# Minibinder variants against a bacterial retropepsin domain

The target was a Retropepsins domain-containing protein from Bacteria.

Target sequence: MTRPLVEVEIEGKKLNAVLDTGAWRSYIRAELAKEFPKVPVQPFEVKLGGETFGVREGRLLCGFIKDTEGRAYQIGNVVYPVSDLGEENGKRIDLLFGAVILEDWGTVIDESTIPPRVDYYRLRKGELTEL

Starting binder sequence: SKKEKRKKIFKEFKKFIDGATKDIEDEDEKKATKRIYKQQLLTKAIKENPDLEFDEAEVAPYSELMKGEVTPEQQKLYKETKKIVKEFYKKYIQ

Predicted complex (target, then binder):
């Protein structure tokens, strides 16, 4: 199982993120969440990788994400802390971006290559709706 | 109220951002610079005021789009604005 693993730069730190179209929301490993502003959210439970996690807060994640062509884009999204996100390709996962954020970015994943090619089409073309 | 305090903070942010970007002629560069300052200022305000309860609806404008690729210079500006925002916040918000 190979979810695309991408590098995200946040506050001068490089983090490993997976793009997971099978998840609805997006998550950050709780150990890292302390670095980001706490945002109150309605509590919920989520099942990730067979484990159930309770979420009682969000965290504002601001920084940059790169596509596989090395183009950088500024992002700012609320993500939810969970204690563990597992590993991908022997690397510990720091961030999981789910379908809501991926659709907002217009993410296109081309799995015909190894590693997959990733394009954030709406970030690149600027066709996203302003909130 | 918490809502009134949040509104006052956002008003000060707008004043600062407009002033800091007023001389930028390129519209895309101006928008990118404003978004950089907006994210840094809101991040600081939330960290300094956890009791004001800035919620998802109030932070949602940070999904506001920047058109095009972010240049290395803009990425460097993002890192540098952290100090500028800290001093602005201390002087004008606290």
């Amino acid at each position: 199982m190979t979810r695309p693993l991408v590098e995200v730069e946040i506050e001068g730190k490089k983090l490993n993120a997976v793009l997971d179209t099978g998840a609805w929301r997006s998550y950050i490993r709780a150990e890292l969440a302390k670095e980001f502003p706490k945002v109150p959210v309605q509590p919920f439970e989520v099942k990730l990788g067979g484990e159930t996690f309770g979420v009682r807060e969000g965290r504002l994640l601001c920084g940059f994400i790169k596509d596989t062509e090395g183009r950088a884009y500024q992002i700012g999204n609320v993500v939810y802390p969970v204690s563990d996100l597992g590993e991908e390709n022997g690397k510990r996962i720091d961030l999981l971006f789910g379908a809501v954020i991926l659709e907002d970015w217009g993410t296109v994943i081309d799995e015909s290559t190894i590693p997959p090619r990733v394009d954030y089409y709406r970030l690149r073309k600027g066709e996203l709706t302003e909130l | 109220s918490k809502k009134e305090k949040r509104k006052k903070i956002f008003k000060e942010f707008k004043k600062f951002i407009d002033g800091a970007t007023k001389d930028i002629e390129d519209e895309d560069e101006k928008k990118a610079t404003k978004r950089i300052y907006k994210q840094q200022l809101l991040t600081k305000a939330i960290k300094e005021n956890p009791d004001l309860e800035f919620d998802e609806a109030e932070v949602a404008p940070y999904s506001e789009l920047m058109k095009g690729e972010v240049t290395p210079e803009q990425q460097k500006l993002y890192k540098e604005t952290k100090k500028i925002v800290k001093e602005f916040y201390k002087k004008y918000i606290q």

All structures and binding outcomes described here came from computation, and none was measured.

## V59T+E69P+P72E

Binder V59, in helix 3, grazed target V39, L60 and V78. Loop residue E69 lay against target R71, and P72 in helix 4 had no lasting contact.

Predicted affinity increased greatly, and this variant became the parent sequence. The binder shifted, with P69 meeting target Y73, R124 and E127, while T59 stayed peripheral and E72 made no steady contact. Proline may have stiffened the loop in a useful shape, though its effect was not isolated.

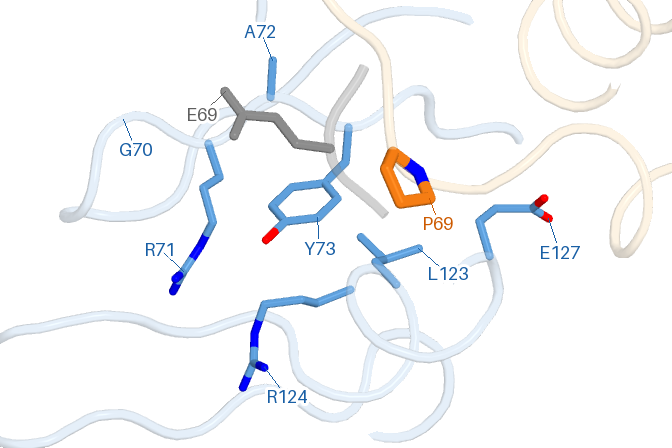
E69P near target Y73, R124 and E127, with the old side chain gray, the new one orange and target residues blue. Here and below, any dashes link polar atoms that lie close in one sampled model; a bond that most other predictions lack is treated as absent in the text.

## S63L

Binder S63, in helix 3, only brushed target G76.

Leucine was predicted to stabilize the complex and was carried forward. It rested on target L60 and G76, and binder Q39 exchanged a hydrogen bond to the target I75 backbone for one to Q74. The larger, nonpolar side chain probably covered hydrophobic surface that serine could not reach.

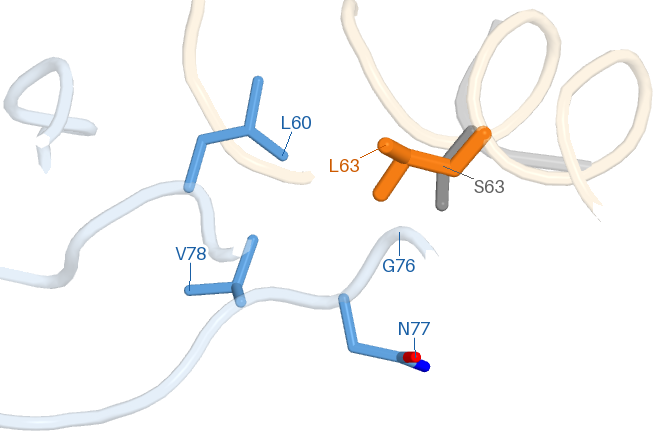
S63L with target L60, G76, N77 and V78.

## K14L+P69L

Binder K14, in helix 1, made glancing contact with target L131, while P69 sat against target Y73 and R124.

The variant was far inferior by the score and was dropped. L14 found no stable partner, and L69 touched target R71 and Y73 but not R124. Losing proline's backbone constraint may have mattered, although K14L could also have contributed.

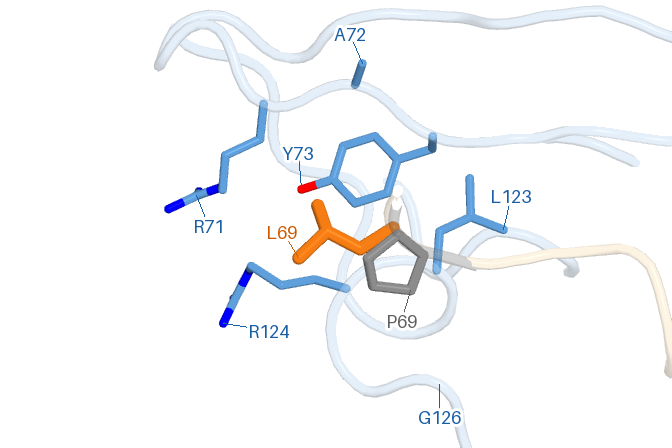
P69L with target R71, Y73 and R124.

## I36V

Binder I36, in helix 2, lay just within reach of target Q74.

Predicted affinity decreased sharply, so isoleucine stayed. Valine kept the same marginal contact, leaving the result unexplained by the interface.

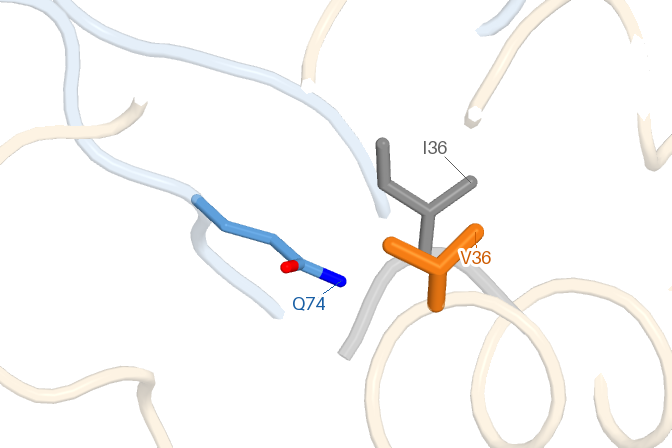
I36V beside target Q74.

## Q39T+G68I

Binder Q39, in helix 2, touched target C62 and hydrogen-bonded to Q74. Loop residue G68 formed a backbone-to-backbone hydrogen bond with the same target glutamine.

The pair was predicted to destabilize the complex severely and was discarded. No reliable binding arrangement emerged. Threonine may have been too short to replace glutamine, and isoleucine may not have tolerated the glycine's backbone shape.

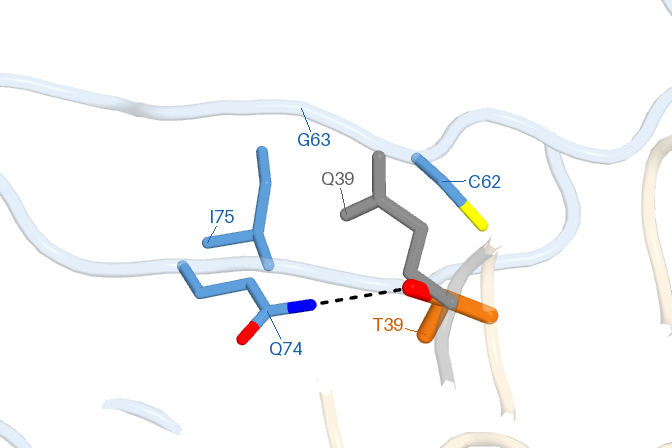
Q39T with target C62, Q74 and I75.

## K34F+L63I

Binder K34, in helix 2, skimmed target E130, and L63 rested on target L60 and G76.

Predicted affinity fell steeply, and the parent sequence was kept. The binder moved, leaving F34 without a steady partner and I63 against target L60 and L131. Binder R35 lost its backbone hydrogen bond to target Q74. Isoleucine branches closer to the backbone than leucine and may have fitted poorly, but K34F was not tested separately.

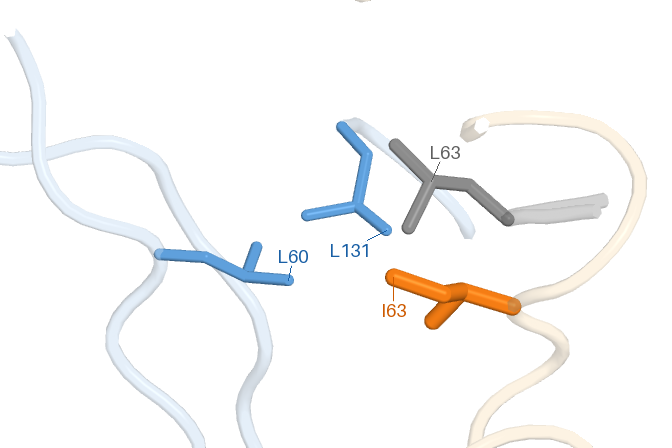
L63I with target L60 and L131, the old binder overlaid on the new pose.

## D18S+K67L

Binder D18, in helix 1, had no consistent target contact. Loop residue K67 formed a salt bridge with target D104 and leaned on L123.

By the score this variant was much inferior, and it was set aside. S18 remained unengaged, and L67 met target G126 in a shifted pose. Leucine cannot pair with an aspartate, so the lost salt bridge was the likeliest cause.

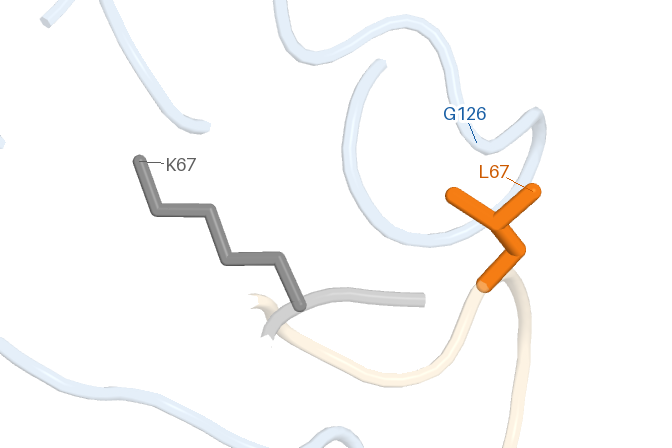
K67L near target G126, with the old binder superimposed on the new pose.

## K38Y+A45L

Neither K38 nor A45, both in binder helix 2, touched the target consistently.

Predicted affinity increased, making this the new parent sequence. Y38 and L45 also lacked steady contacts. Elsewhere, binder E56 gained a backbone-to-backbone hydrogen bond with target P40, while binder Q39 lost its bond to target Q74 and binder L63 eased away from target L60. Any benefit may have been indirect, perhaps through the seating of helix 2.

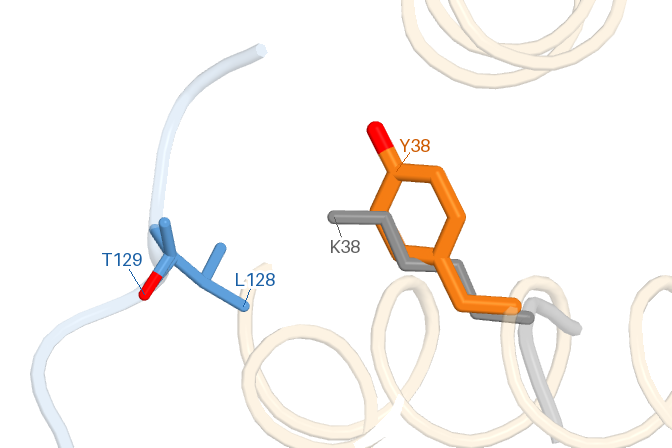
K38Y with target L128 and T129.

## E29D+L65K

Binder E29, in helix 2, had no stable contact, whereas L65 in helix 3 lay against target T129 and L131.

The mutations were predicted to destabilize the complex strongly and were not kept. D29 stayed unengaged, and K65 retained only target L131. Binder E56 lost its backbone bond to target P40 and its packing against V41 and Y80. This loosening further along helix 3 may have mattered as much as the local change.

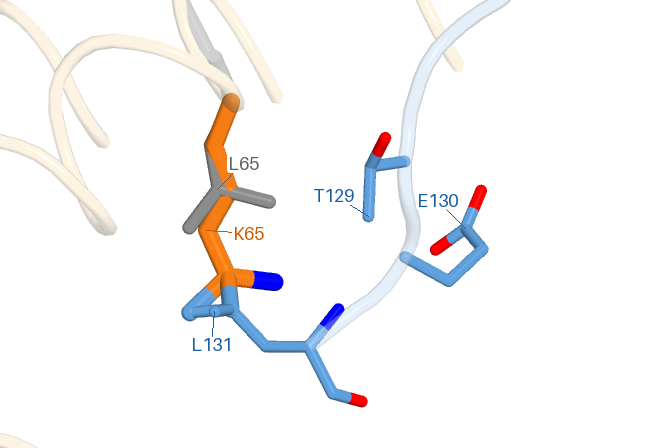
L65K with target T129, E130 and L131.

## A20L+A60N+L65K

Binder A20 in helix 1 and A60 in helix 3 had no regular target partners. L65 again started against target T129 and L131.

A large decrease in predicted affinity left the parent sequence in place. L20 and N60 made no lasting contacts, and K65 merely grazed target L128. Binder E56 lost its hydrogen bond to target Y80. Helix 3 seemed less well seated, which either K65 or N60, a weak helix former, could have caused.

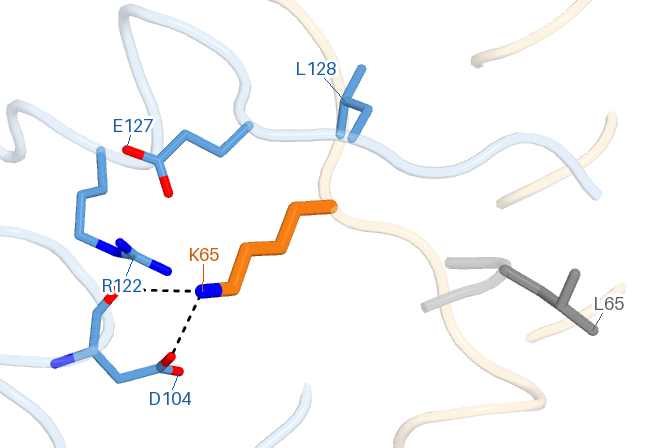
L65K near target D104, E127 and L128, with the old binder laid over the new pose.

## I36L+L63S+P69E

In this parent sequence, binder I36 brushed target Q74, and L63 lightly touched target L60, G76, N77 and V78. P69 rested on target Y73 and R124.

The variant was inferior by the score and was rejected. L36 reached target F64, but S63 only skimmed G76, and E69 kept Y73 without R124. Restoring the starting residues at 63 and 69 probably cost more than L36 offered.

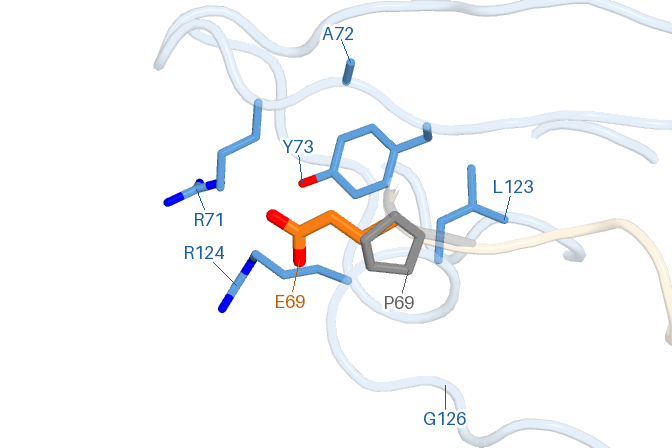
P69E with target R71, Y73 and R124.

## K14F+E64P+Y78Q

Binder K14 now formed a salt bridge with target E130. E64, in helix 3, sat near the like-charged target D104, and Y78 in helix 4 lay against target F64.

Predicted affinity decreased substantially, and none of the mutations was retained. F14 touched target L131, P64 had no steady contact, and Q78 hydrogen-bonded to the target E11 backbone while still touching F64. The lost salt bridge, a proline within a helix and the missing aromatic ring were all plausible costs.

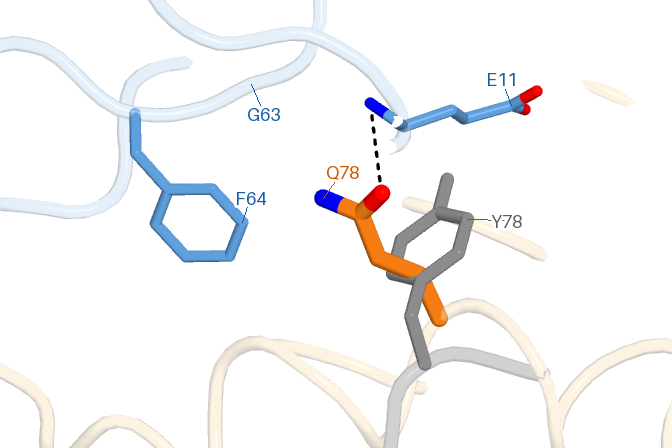
Y78Q with target E11, G63 and F64.

## I36V

This mutation was repeated on the current parent sequence, where binder I36 still only grazed target Q74.

Predicted affinity was essentially unchanged, and the parent sequence stood. V36 made the same light contact, while binder K67 and V70 picked up target I75 and Q74, respectively. The earlier penalty therefore seemed to reflect the surrounding sequence or variability in the prediction.

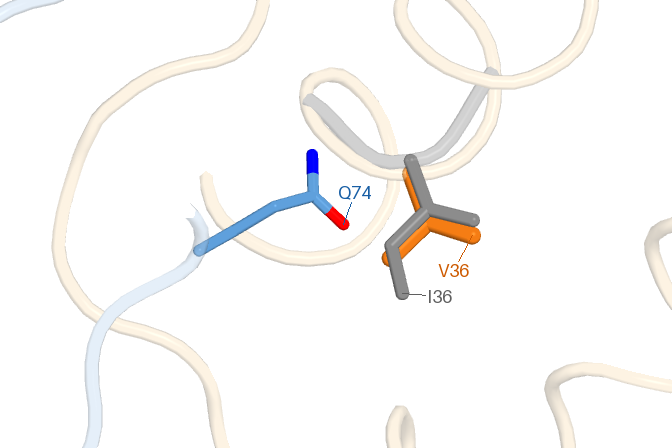
I36V next to target Q74.

## E64N

Binder E64 lay close to target D104, an arrangement of like charges that would ordinarily repel.

Asparagine was predicted to destabilize the complex greatly, so glutamate remained. The binder could no longer be placed with confidence. The contacts did not explain this, though glutamate may have supported helix 3 better than asparagine or the proline tried earlier, both poor helix formers.

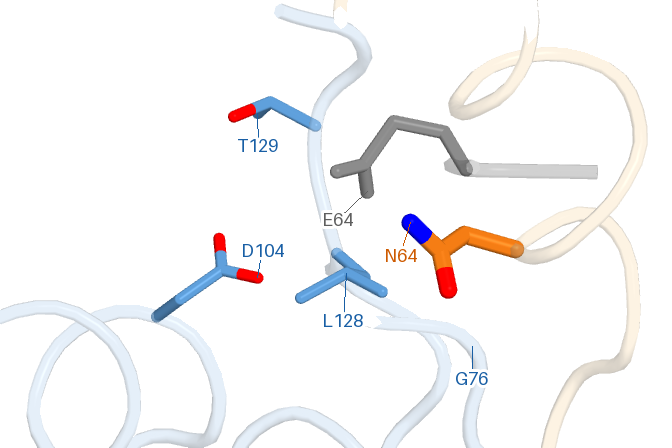
E64N with target G76, D104, L128 and T129.

## I17V+T43I

Binder I17, in helix 1, had no persistent target contact, and T43 in helix 2 touched target P37.

The variant was superior by the score and became the parent sequence. V17 stayed off the interface, while I43 settled against target E11 and C62. Binder R35 gained a hydrogen bond to target Q74, and binder Y38 reached target L128. Added nonpolar contact at 43 was the more direct explanation, although the mutations were not separated.

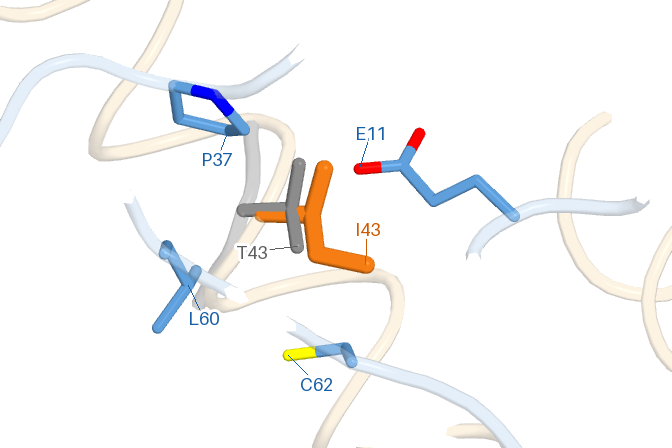
T43I with target E11, P37, L60 and C62.

## F13Y+Q40R+L65K

Binder F13 in helix 1 and Q40 in helix 2 lacked steady contacts, while L65 lay on target T129 and L131.

The variant was about level by the score and was not adopted. Y13 remained unengaged, R40 formed a salt bridge with target E11, and K65 kept both of leucine's partners. Binder R35 lost a hydrogen bond to target Q74, and binder Y38 left target L128. The salt bridge may have offset these losses, and lysine at 65 appeared tolerable in this setting.

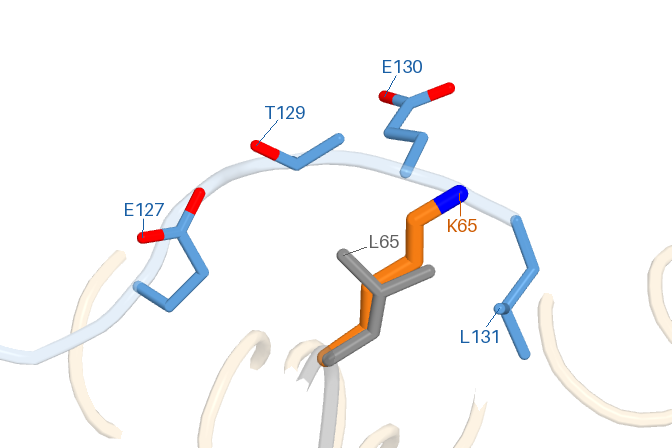
L65K with target E127, T129, E130 and L131.

## I43L+V70N

Binder I43 contacted target E11 and C62. Loop residue V70 nestled against target F64, A72 and Y73, with a backbone-to-backbone hydrogen bond to A72.

Predicted affinity dropped sharply, and the parent sequence was retained. L43 touched only target C62, while N70 kept the backbone bond and F64 but lost Y73. A polar amide probably suited this aromatic patch poorly, though I43L may have shared the cost.

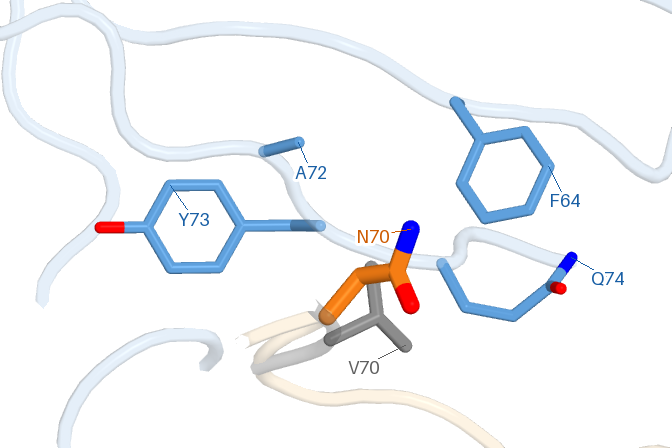
V70N with target F64, A72, Y73 and Q74.

## I43P+L63P+L65I

Binder I43 lay against target E11 and C62, L63 against target L60, G76 and N77, and L65 against target T129 and L131.

The combination was far inferior by the score and was discarded. It gave no dependable model of the complex. Proline lacks the backbone NH that helices use for hydrogen bonding, so it probably distorted helices 2 and 3. L65I could not be judged separately.

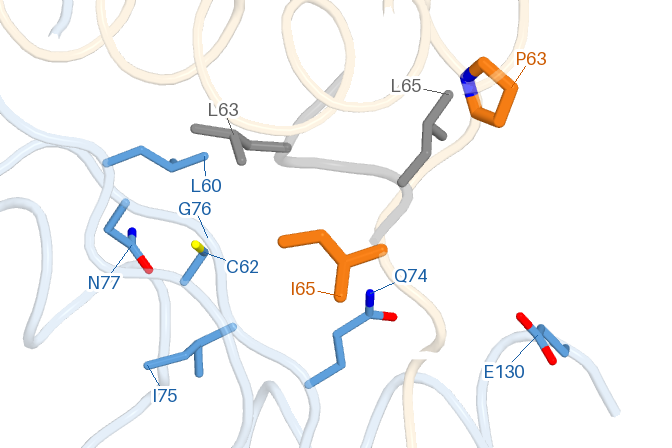
L65I and L63P with target L60, C62, G76, N77 and E130.

## What the predictions favored

The best design was the I17V+T43I variant, which also carried K38Y+A45L+V59T+S63L+E69P+P72E. Its predicted affinity was far above that of the starting binder, and its interface was modelled with confidence.

Final binder sequence: SKKEKRKKIFKEFKKFVDGATKDIEDEDEKKATKRIYYQQLLIKLIKENPDLEFDEAETAPYLELMKGPVTEEQQKLYKETKKIVKEFYKKYIQ

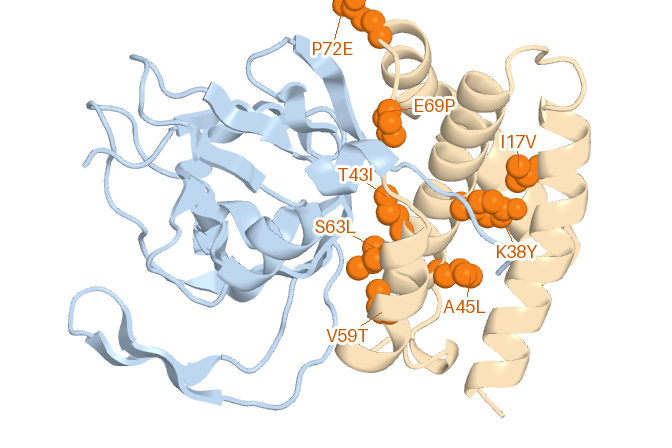
The final complex, with the target pale blue, the binder pale orange and side chains that differ from the start as orange spheres.

The predictions favored nonpolar side chains along the target's strands. Leucine at binder 63, against target L60, G76 and N77, was the only gain shown by a single mutation. With less direct evidence, they favored binder I43 against target C62, P69 against target Y73 and R124, and V70 and Y78 against target F64. Binder Y38 and L65 covered parts of the target's C-terminal stretch, from L128 to L131.

Polar contacts appeared to set the binder's position. Target Q74 hydrogen-bonded with binder R35, Q39 and G68, while binder E56 bonded to target P40 and Y80. Positive side chains suited the acidic sites, with binder K14, K47 and K67 paired with target E130, E11 and D104, respectively.

The predictions argued against proline in helices 2 and 3, replacing Q39 and G68 together, and giving up the K67 salt bridge or the nonpolar side chain at binder 70. They also favored keeping binder E64 despite its like-charged neighbor. I36V and L65K gave mixed results depending on the surrounding sequence, and neither appeared in an improved design.